# Substitutions in a minibinder against a DsrE family protein

The target is a DsrE family protein from Leptospirillum.

Target sequence: MSQKHVFVVYSGESEASRVYHALVYARQAHRRGDESRLFFAGAGSYWPEVLDGDHPVMGDLFKELKDSGVIEGVTKNCAVAYGRDAATEKILPLVSGPEESKGQIDLLDYADRSYKIWIY

Starting binder sequence: SSEEEARELKRELDRLTEMMEDLYEEIKANGGKTSPAAARKQEDIHRQLAALMERIEQFKQRQ

Predicted structure:
Amino acid sequence: MSQKHVFVVYSGESEASRVYHALVYARQAHRRGDESRLFFAGAGSYWPEVLDGDHPVMGDLFKELKDSGVIEGVTKNCAVAYGRDAATEKILPLVSGPEESKGQIDLLDYADRSYKIWIY
Amino acid sequence: SSEEEARELKRELDRLTEMMEDLYEEIKANGGKTSPAAARKQEDIHRQLAALMERIEQFKQRQ
């Protein structure tokens, strides 16, 4: 039975190994036929601009996940708050959760829909 | 040589990635729950990966 996964990457610049963890697991879930969705949020909004292109460790992994549609986007409020919205919009969608959550990803809704939630 | 170092770094990254992939399967087989043993494996892999990523960055800067 296929499973559903949502990954939210909050880890910023100083936590690159955690970001790699999230991307590898998201890829593995996708390759095994599970639904795999990944968001960058908070300090994690640092990464799309950095990973797009020739990042020596994660560049190819990021491209694979972007091209396959696993990476859903970056939360708009967070991208704006970190000053990365303009650059990020050229790479990934800026997404907004519901107004009730002030535009944040609604993880409880994902849980109600039986997603396994991975926080990095 | 530079080519030998690049191959060694790639082998190390592949090894850690395989360990992570194996650990994913272990967690999945445990109903999606991370046991204390799996958590320790994750932290160990994380430490090794952080060190390796720094080595890769320094190698690329020398090229």
């Amino acid at each position: 039975m296929s499973q559903k996964h949502v990954f939210v990457v909050y880890s910023g610049e100083s936590e690159a190994s955690r970001v790699y963890h999230a991307l590898v697991y998201a890829r593995q879930a996708h390759r095994r036929g599970d639904e795999s969705r990944l968001f960058f949020a908070g300090a994690g909004s640092y990464w799309p601009e950095v990973l797009d292109g020739d990042h020596p460790v994660m560049g190819d992994l990021f491209k694979e996940l972007k091209d396959s549609g696993v990476i859903e986007g970056v939360t708009k409020n967070c991208a704006v708050a970190y000053g990365r919205d303009a650059a990020t919009e050229k790479i990934l969608p800026l997404v907004s959760g519901p107004e009730e959550s002030k535009g944040q990803i609604d993880l409880l809704d994902y849980a109600d829909r039986s997603y396994k939630i991975w926080i990095y | 040589s530079s080519e030998e170092e690049a191959r060694e770094l790639k082998r190390e990254l592949d090894r850690l990635t395989e360990m992570m992939e194996d650990l994913y399967e272990e967690i999945k087989a445990n109903g999606g729950k991370t046991s204390p043993a799996a958590a320790r494996k994750q932290e160990d892999i994380h430490r090794q990966l952080a060190a390796l990523m720094e080595r890769i960055e320094q190698f690329k800067q020398r090229q």

All structures and binding effects described here are computed predictions, not laboratory measurements.

## The two helices and their connecting loop

The first design is Tyr24Arg + Leu49Tyr. In the starting binder, Tyr24 on helix 1 hydrogen-bonds to target His5 and rests against target Tyr25, Gln28, Ala29 and Trp118. Leu49, on helix 2, touches target Ser17 and Tyr20.

The pair is predicted to bind worse, so the starting sequence remains the current lead. No reliable binding position emerges. A charge beside the target's aromatic rings could be responsible, as could the extra bulk at binder position 49.

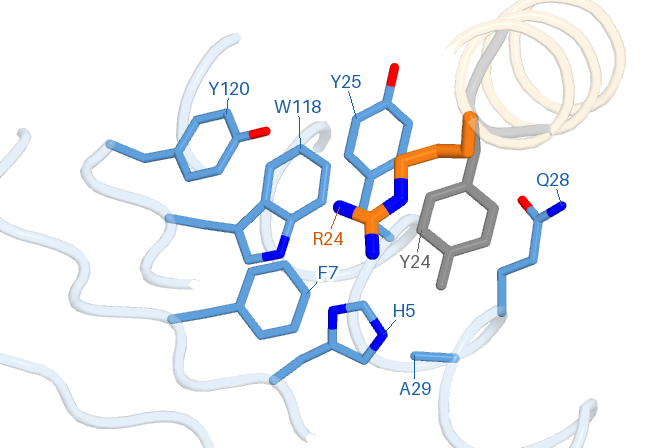
Tyr24Arg laid onto the earlier design's pose near target His5, Tyr25 and Trp118, with the old side chain in gray, the new one in orange and target residues in blue. Only one of the repeated predictions is pictured each time, with dashes for its possible hydrogen bonds; some don't hold up in repeat predictions, and the text doesn't count them.

Met20Ser changes a helix 1 residue that lies against target Tyr20, His21 and Val24. Computed binding goes down, and the binder cannot be placed with confidence. Serine is probably too short and polar to cover the surface that methionine's flexible, nonpolar chain reaches.

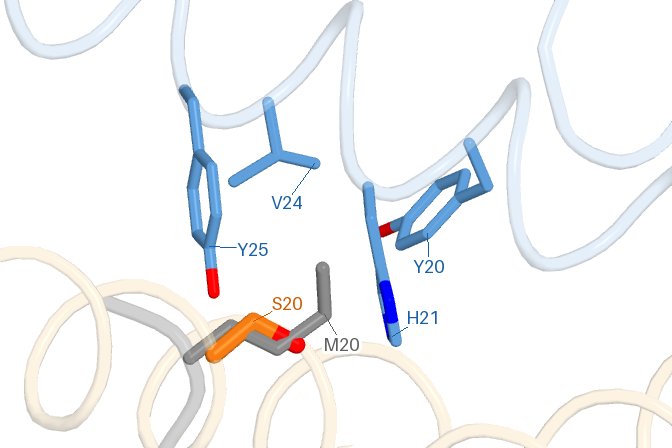
Met20Ser beside target Tyr20, His21, Val24 and Tyr25.

Thr34Pro sits in the binder's connecting loop, where threonine has no lasting contact with the target. This design is predicted to bind better and becomes the current lead.

Proline makes no steady contact either, but hydrogen bonds appear elsewhere: backbone bonds link binder Met20 and Tyr24 with target Tyr25, and binder His46 bonds to target Arg18. Because proline restricts the backbone, it may stiffen the loop and help position the helices.

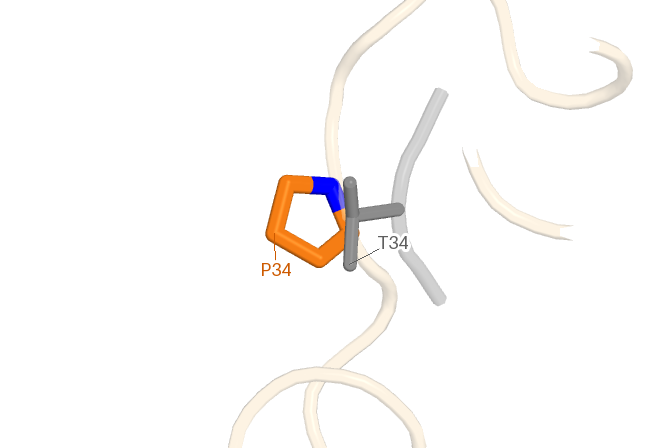
Thr34Pro, with no target residue close enough to be drawn.

Ala50Ser + Met53Phe alters helix 2, where Ala50 grazes target Ser17 and Met53 nestles among target Ala16, Ser17, Val57 and Met58. Computed binding drops. The modelled complex is too uncertain to show why, though a rigid ring may fit this spot less easily than methionine, and serine's added polarity may also matter.

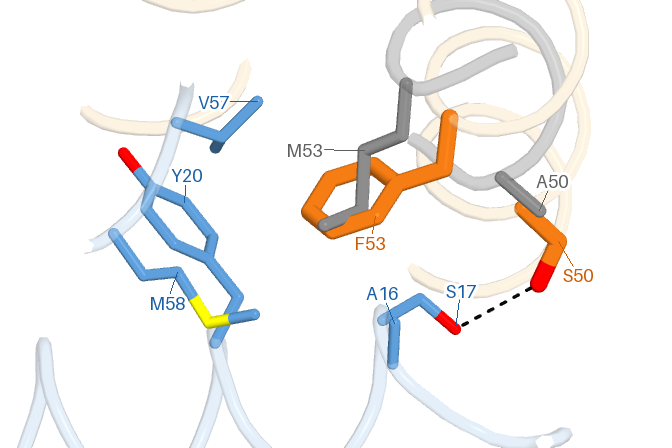
Ala50Ser + Met53Phe near target Ala16, Ser17, Val57 and Met58.

Leu23Trp enlarges a helix 1 residue that only brushes target Tyr25. The design is predicted to bind much worse, with no dependable docking arrangement. Light contact need not mean spare room: tryptophan may crowd the interface or disturb the packing between the binder's helices.

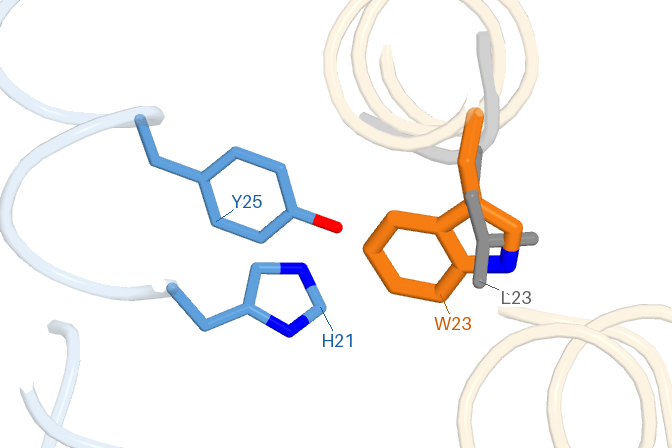
Leu23Trp next to target His21 and Tyr25.

## Around target Tyr25 and Trp118

Tyr24Phe + Lys28Leu changes neighbouring turns of helix 1. In the current lead, Tyr24 contacts target Tyr25, Gln28, Ala29 and Trp118, with a backbone hydrogen bond to that Tyr25. Binder Lys28 touches target Gln3 and His5 and forms a salt bridge with target Asp34.

Computed binding goes up sharply, and both substitutions join Pro34 in the current lead. Phe24 keeps the same packing partners, while Leu28 settles against target His5, Arg32, Lys116 and Trp118. Binder Glu21 gains a salt bridge to target Arg31 and binder Gln42 a hydrogen bond to target Tyr25, although the backbone hydrogen bonds at binder positions 20, 21 and 24 disappear. The patch seems to suit nonpolar groups, which can lie against both its rings and the hydrocarbon stems of its arginine and lysine. This design alone cannot divide the credit.

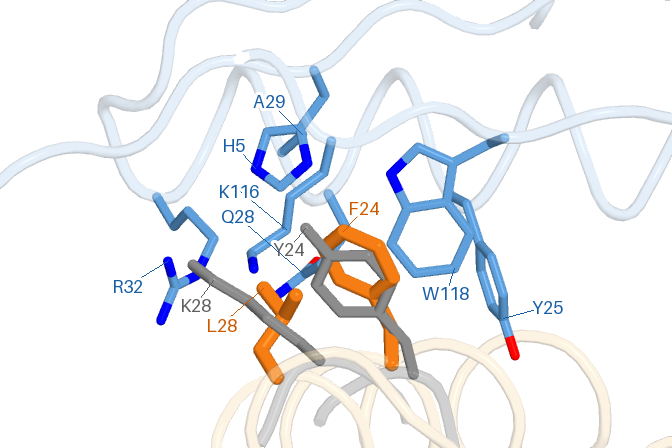
Tyr24Phe + Lys28Leu among target His5, Tyr25, Arg32, Lys116 and Trp118.

Leu23Phe + His46Gln involves both helices. Leu23 lightly touches target Tyr25, while His46 hydrogen-bonds to target Ser17 and leans on it and on target Arg18. The result is predicted to bind worse.

Phe23 still makes little contact, and Gln46 shifts to target His21. The links from binder Glu21 to target Arg31 and from binder Gln42 to target Tyr25 also vanish. The design appears to give up polar contacts without getting useful packing from the larger ring.

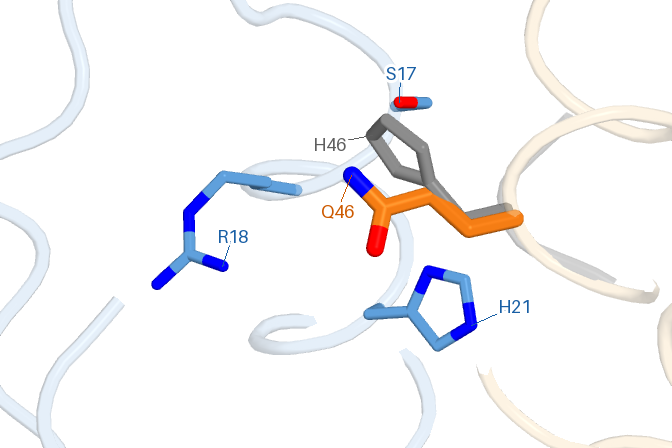
His46Gln with target Ser17, Arg18 and His21.

Phe24Met + Gln42Lys + Met53Phe replaces the ring lying on target Tyr25, Gln28, Ala29 and Trp118, the glutamine bonded to target Tyr25, and the methionine beside target Ala16 and Val57. Computed binding goes down.

Met24 no longer reaches target Ala29, and Lys42 loses the hydrogen bond, merely skimming target Trp118 and Tyr120. Phe53 trades target Met58 for Tyr20. Contacts also shift along helix 1, where the bridge to target Arg31 is lost. Any of these changes could contribute.

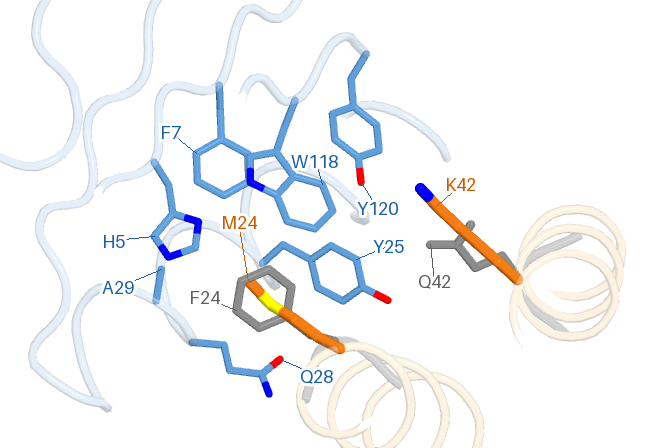
Phe24Met + Gln42Lys near target Tyr25, Ala29, Trp118 and Tyr120.

In Met20Gln + Glu25Trp + Gly31His, the outgoing Met20 covers target Tyr20, His21 and Val24. Binder Glu25 hydrogen-bonds to target Gln28 and pairs with the charge of target Arg32, and Gly31 in the loop just reaches target Lys116.

This design is predicted to bind far worse, and its placement is uncertain. Making a nonpolar contact polar while removing a salt bridge is a plausible cause, though losing glycine could also strain the loop.

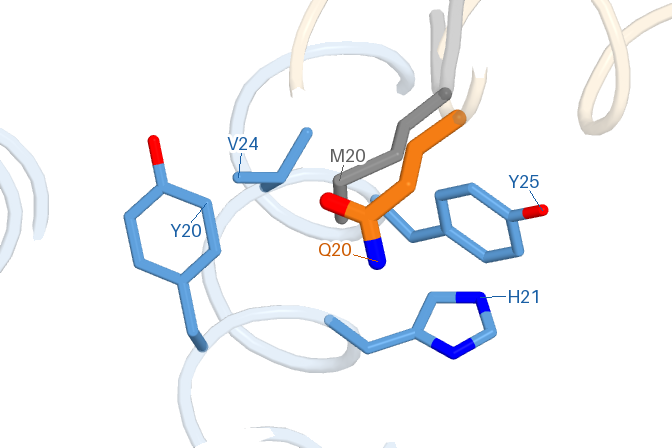
Met20Gln beside target Tyr20, His21, Val24 and Tyr25.

Met20Lys + Phe24Ile + Ala50Asn changes that same methionine, the ring against target Tyr25 and Trp118, and the alanine at the edge of target Ser17. Computed binding falls steeply, leaving no trustworthy complex to inspect. Lysine may bury an unpaired charge, and branched isoleucine probably cannot reproduce the broad, flat face of phenylalanine.

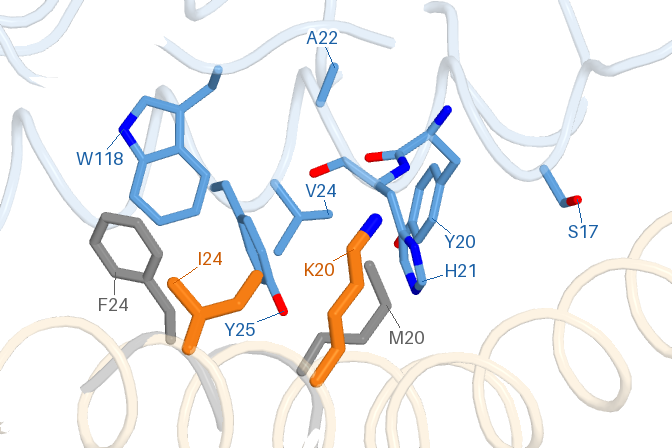
Met20Lys + Phe24Ile laid onto the earlier design's pose, with target Tyr20, His21, Val24, Tyr25 and Trp118.

## The surface near target Ser17

Ile27Trp + His46Asp replaces an isoleucine touching target Trp118 and the histidine at target Ser17 and Arg18. Computed binding is about the same, and the current lead stays.

Trp27 reaches both target Tyr25 and Trp118, while Asp46 keeps a hydrogen bond to target Ser17 and touches target His21. Helix 1 gains some other contacts but loses those with target His5, Ala29 and Arg31, so gains and losses may cancel.

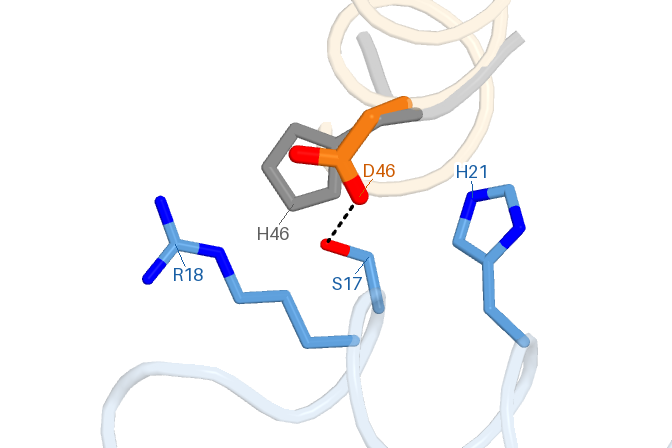
His46Asp with target Ser17, Arg18 and His21.

Gln42Glu + His46Ile + Met53Phe changes the helix 2 residues that hydrogen-bond to target Tyr25 and Ser17, plus the methionine against target Ala16, Ser17, Val57 and Met58. It is predicted to bind about as well as the current lead and is not carried forward.

The binder, however, docks differently. Glu42 hydrogen-bonds to target Tyr82 and the backbone of target Ala43, Ile46 meets target Tyr10, and Phe53 lies on target Leu107, Leu108 and Ile117. The tie therefore says little about how these side chains suit the original site.

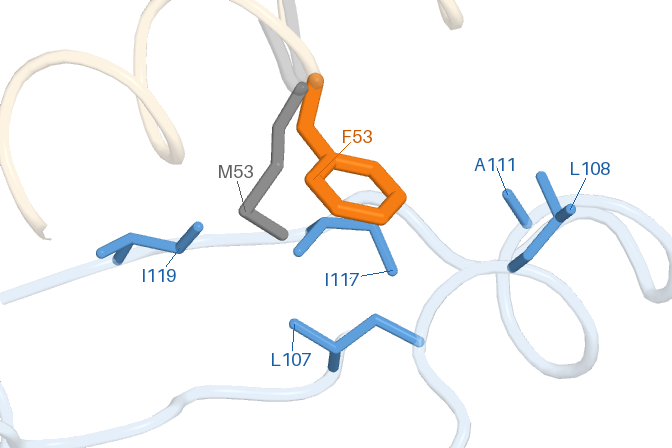
Met53Phe near target Leu107, Leu108 and Ile117, with the old binder laid onto the new pose.

Leu49Phe swaps the leucine resting on target Ser17 and Tyr20 for an aromatic ring. Computed binding goes down a long way. Phe49 keeps both partners and adds target Ala16 and Val57, but binder Met53 loses its hold on target Ala16 and Ser17. The ring seems to displace its neighbour, so extra contacts for one residue can come at a cost to the whole interface.

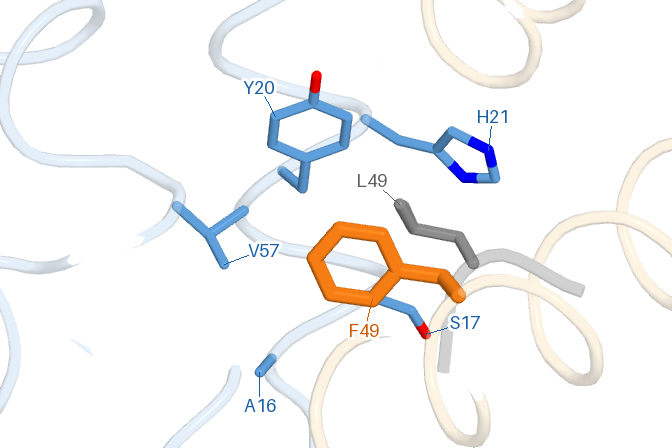
Leu49Phe among target Ala16, Ser17, Tyr20 and Val57.

## Helix 1 and the far end of helix 2

Leu23Ile + Phe24Val + Glu57Arg changes the leucine grazing target Tyr25, the ring spanning target Tyr25, Gln28, Ala29 and Trp118, and a helix 2 glutamate with no steady partner. The design is predicted to bind much worse and finds no convincing position. Valine is probably too small to replace the ring, and both valine and isoleucine branch close to the backbone, which tends to destabilize helices.

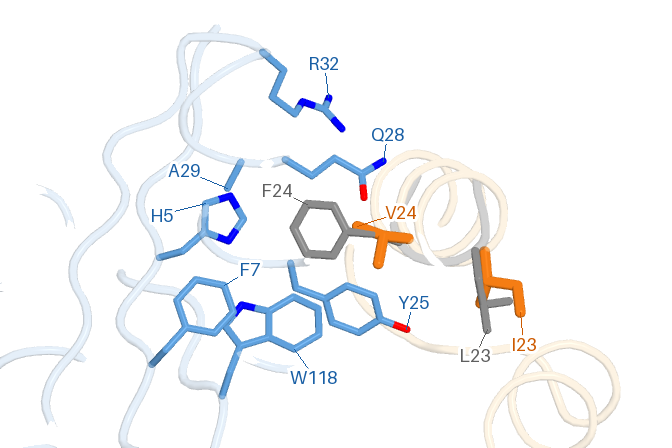
Leu23Ile + Phe24Val near target Tyr25, Gln28, Ala29 and Trp118.

Met20Pro + Glu57Met replaces the methionine on target Tyr20, His21 and Val24, along with the same glutamate. Computed binding drops heavily. Pro20 touches only target His21 and Tyr25, Met57 reaches target Pro56, and the bridge to target Arg31 and binder Gln42's hydrogen bond are lost. Proline is the likelier cause, since it covers less surface and lacks the backbone NH that a helix needs for its own hydrogen bonding.

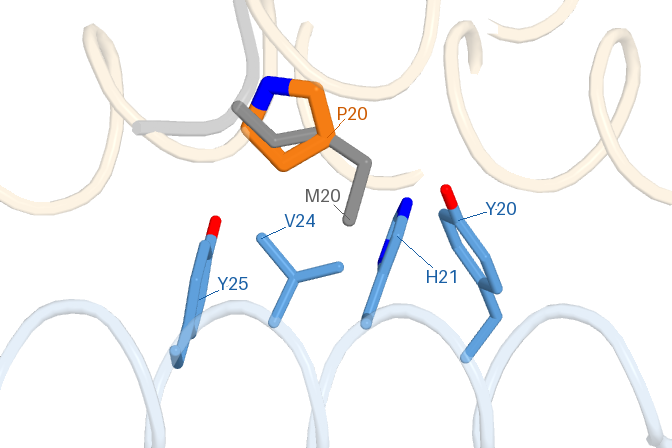
Met20Pro beside target Tyr20, His21, Val24 and Tyr25.

Ala50Met + Glu57Asp + Lys60Leu runs along helix 2. Ala50 scarcely meets target Ser17, Glu57 has no regular contact, and Lys60 rests on target Pro56. This design is predicted to bind better and becomes the current lead.

The contacts do little to explain why. Met50 still only brushes target Ser17, Asp57 stays free, Leu60 remains on target Pro56, and binder Met53 loses target Val57. Leucine may suit the nonpolar proline ring better than lysine does, but its effect is not isolated.

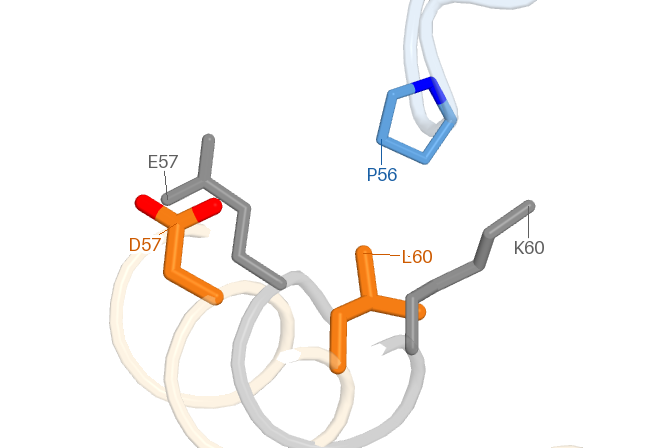
Glu57Asp + Lys60Leu near target Pro56.

Leu28Lys restores the starting residue where leucine lies against target His5, Arg32, Lys116 and Trp118. Computed binding goes down sharply, so leucine stays. Lys28 regains its salt bridge to target Asp34 but keeps only His5 of those packing partners, and binder Glu21 loses its bridge to target Arg31. This single substitution shows that Leu28 matters to the prediction in its own right, probably because nonpolar packing here is worth more than a salt bridge competing with water.

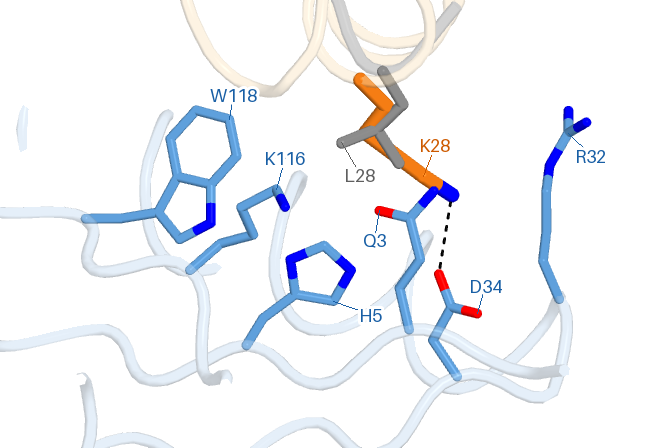
Leu28Lys among target His5, Arg32, Asp34, Lys116 and Trp118.

## The whole interface

The best design carries Tyr24Phe + Lys28Leu + Thr34Pro + Ala50Met + Glu57Asp + Lys60Leu and is predicted to bind far better than the start, with a confidently modelled interface.

Final binder sequence: SSEEEARELKRELDRLTEMMEDLFEEILANGGKPSPAAARKQEDIHRQLMALMERIDQFLQRQ

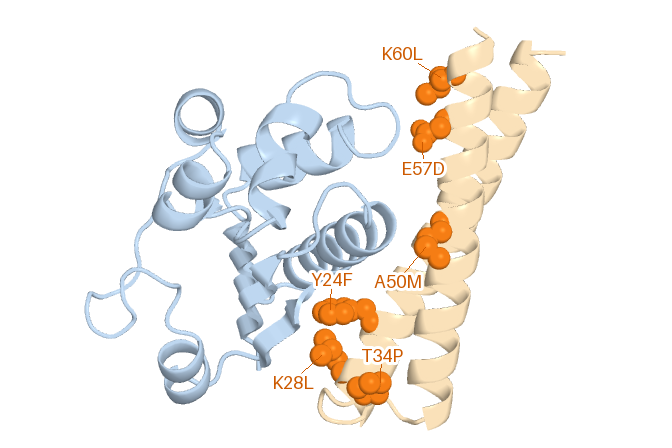
The final complex, with the target in pale blue, the binder in pale orange and side chains that differ from the start as orange spheres.

The predictions favor a nonpolar stripe along binder helix 1: flexible Met20 on target Tyr20, His21 and Val24, aromatic Phe24 against target Tyr25 and Trp118, and Leu28 beside that tryptophan. Polar contacts flank it, with binder Glu21 and Glu25 pairing with target Arg27, Arg31 and Arg32, and binder Thr17 and Gln42 hydrogen-bonding to target Tyr20 and Tyr25, respectively.

On helix 2, they favor nonpolar side chains without rings: Leu49 and Met53 near target Ser17 and Tyr20, and Ile56 and Leu60 on target Val57 and Pro56. Of these, Leu49 has the most direct support. Binder position 46 appears more tolerant, and proline is favored in the loop at position 34.

The clearest things to avoid in the binder are serine at 20, tryptophan at 23, lysine at 28 and phenylalanine at 49. Designs with several substitutions also argue, less directly, against other polar residues or proline at 20, and against giving up the aromatic ring at 24.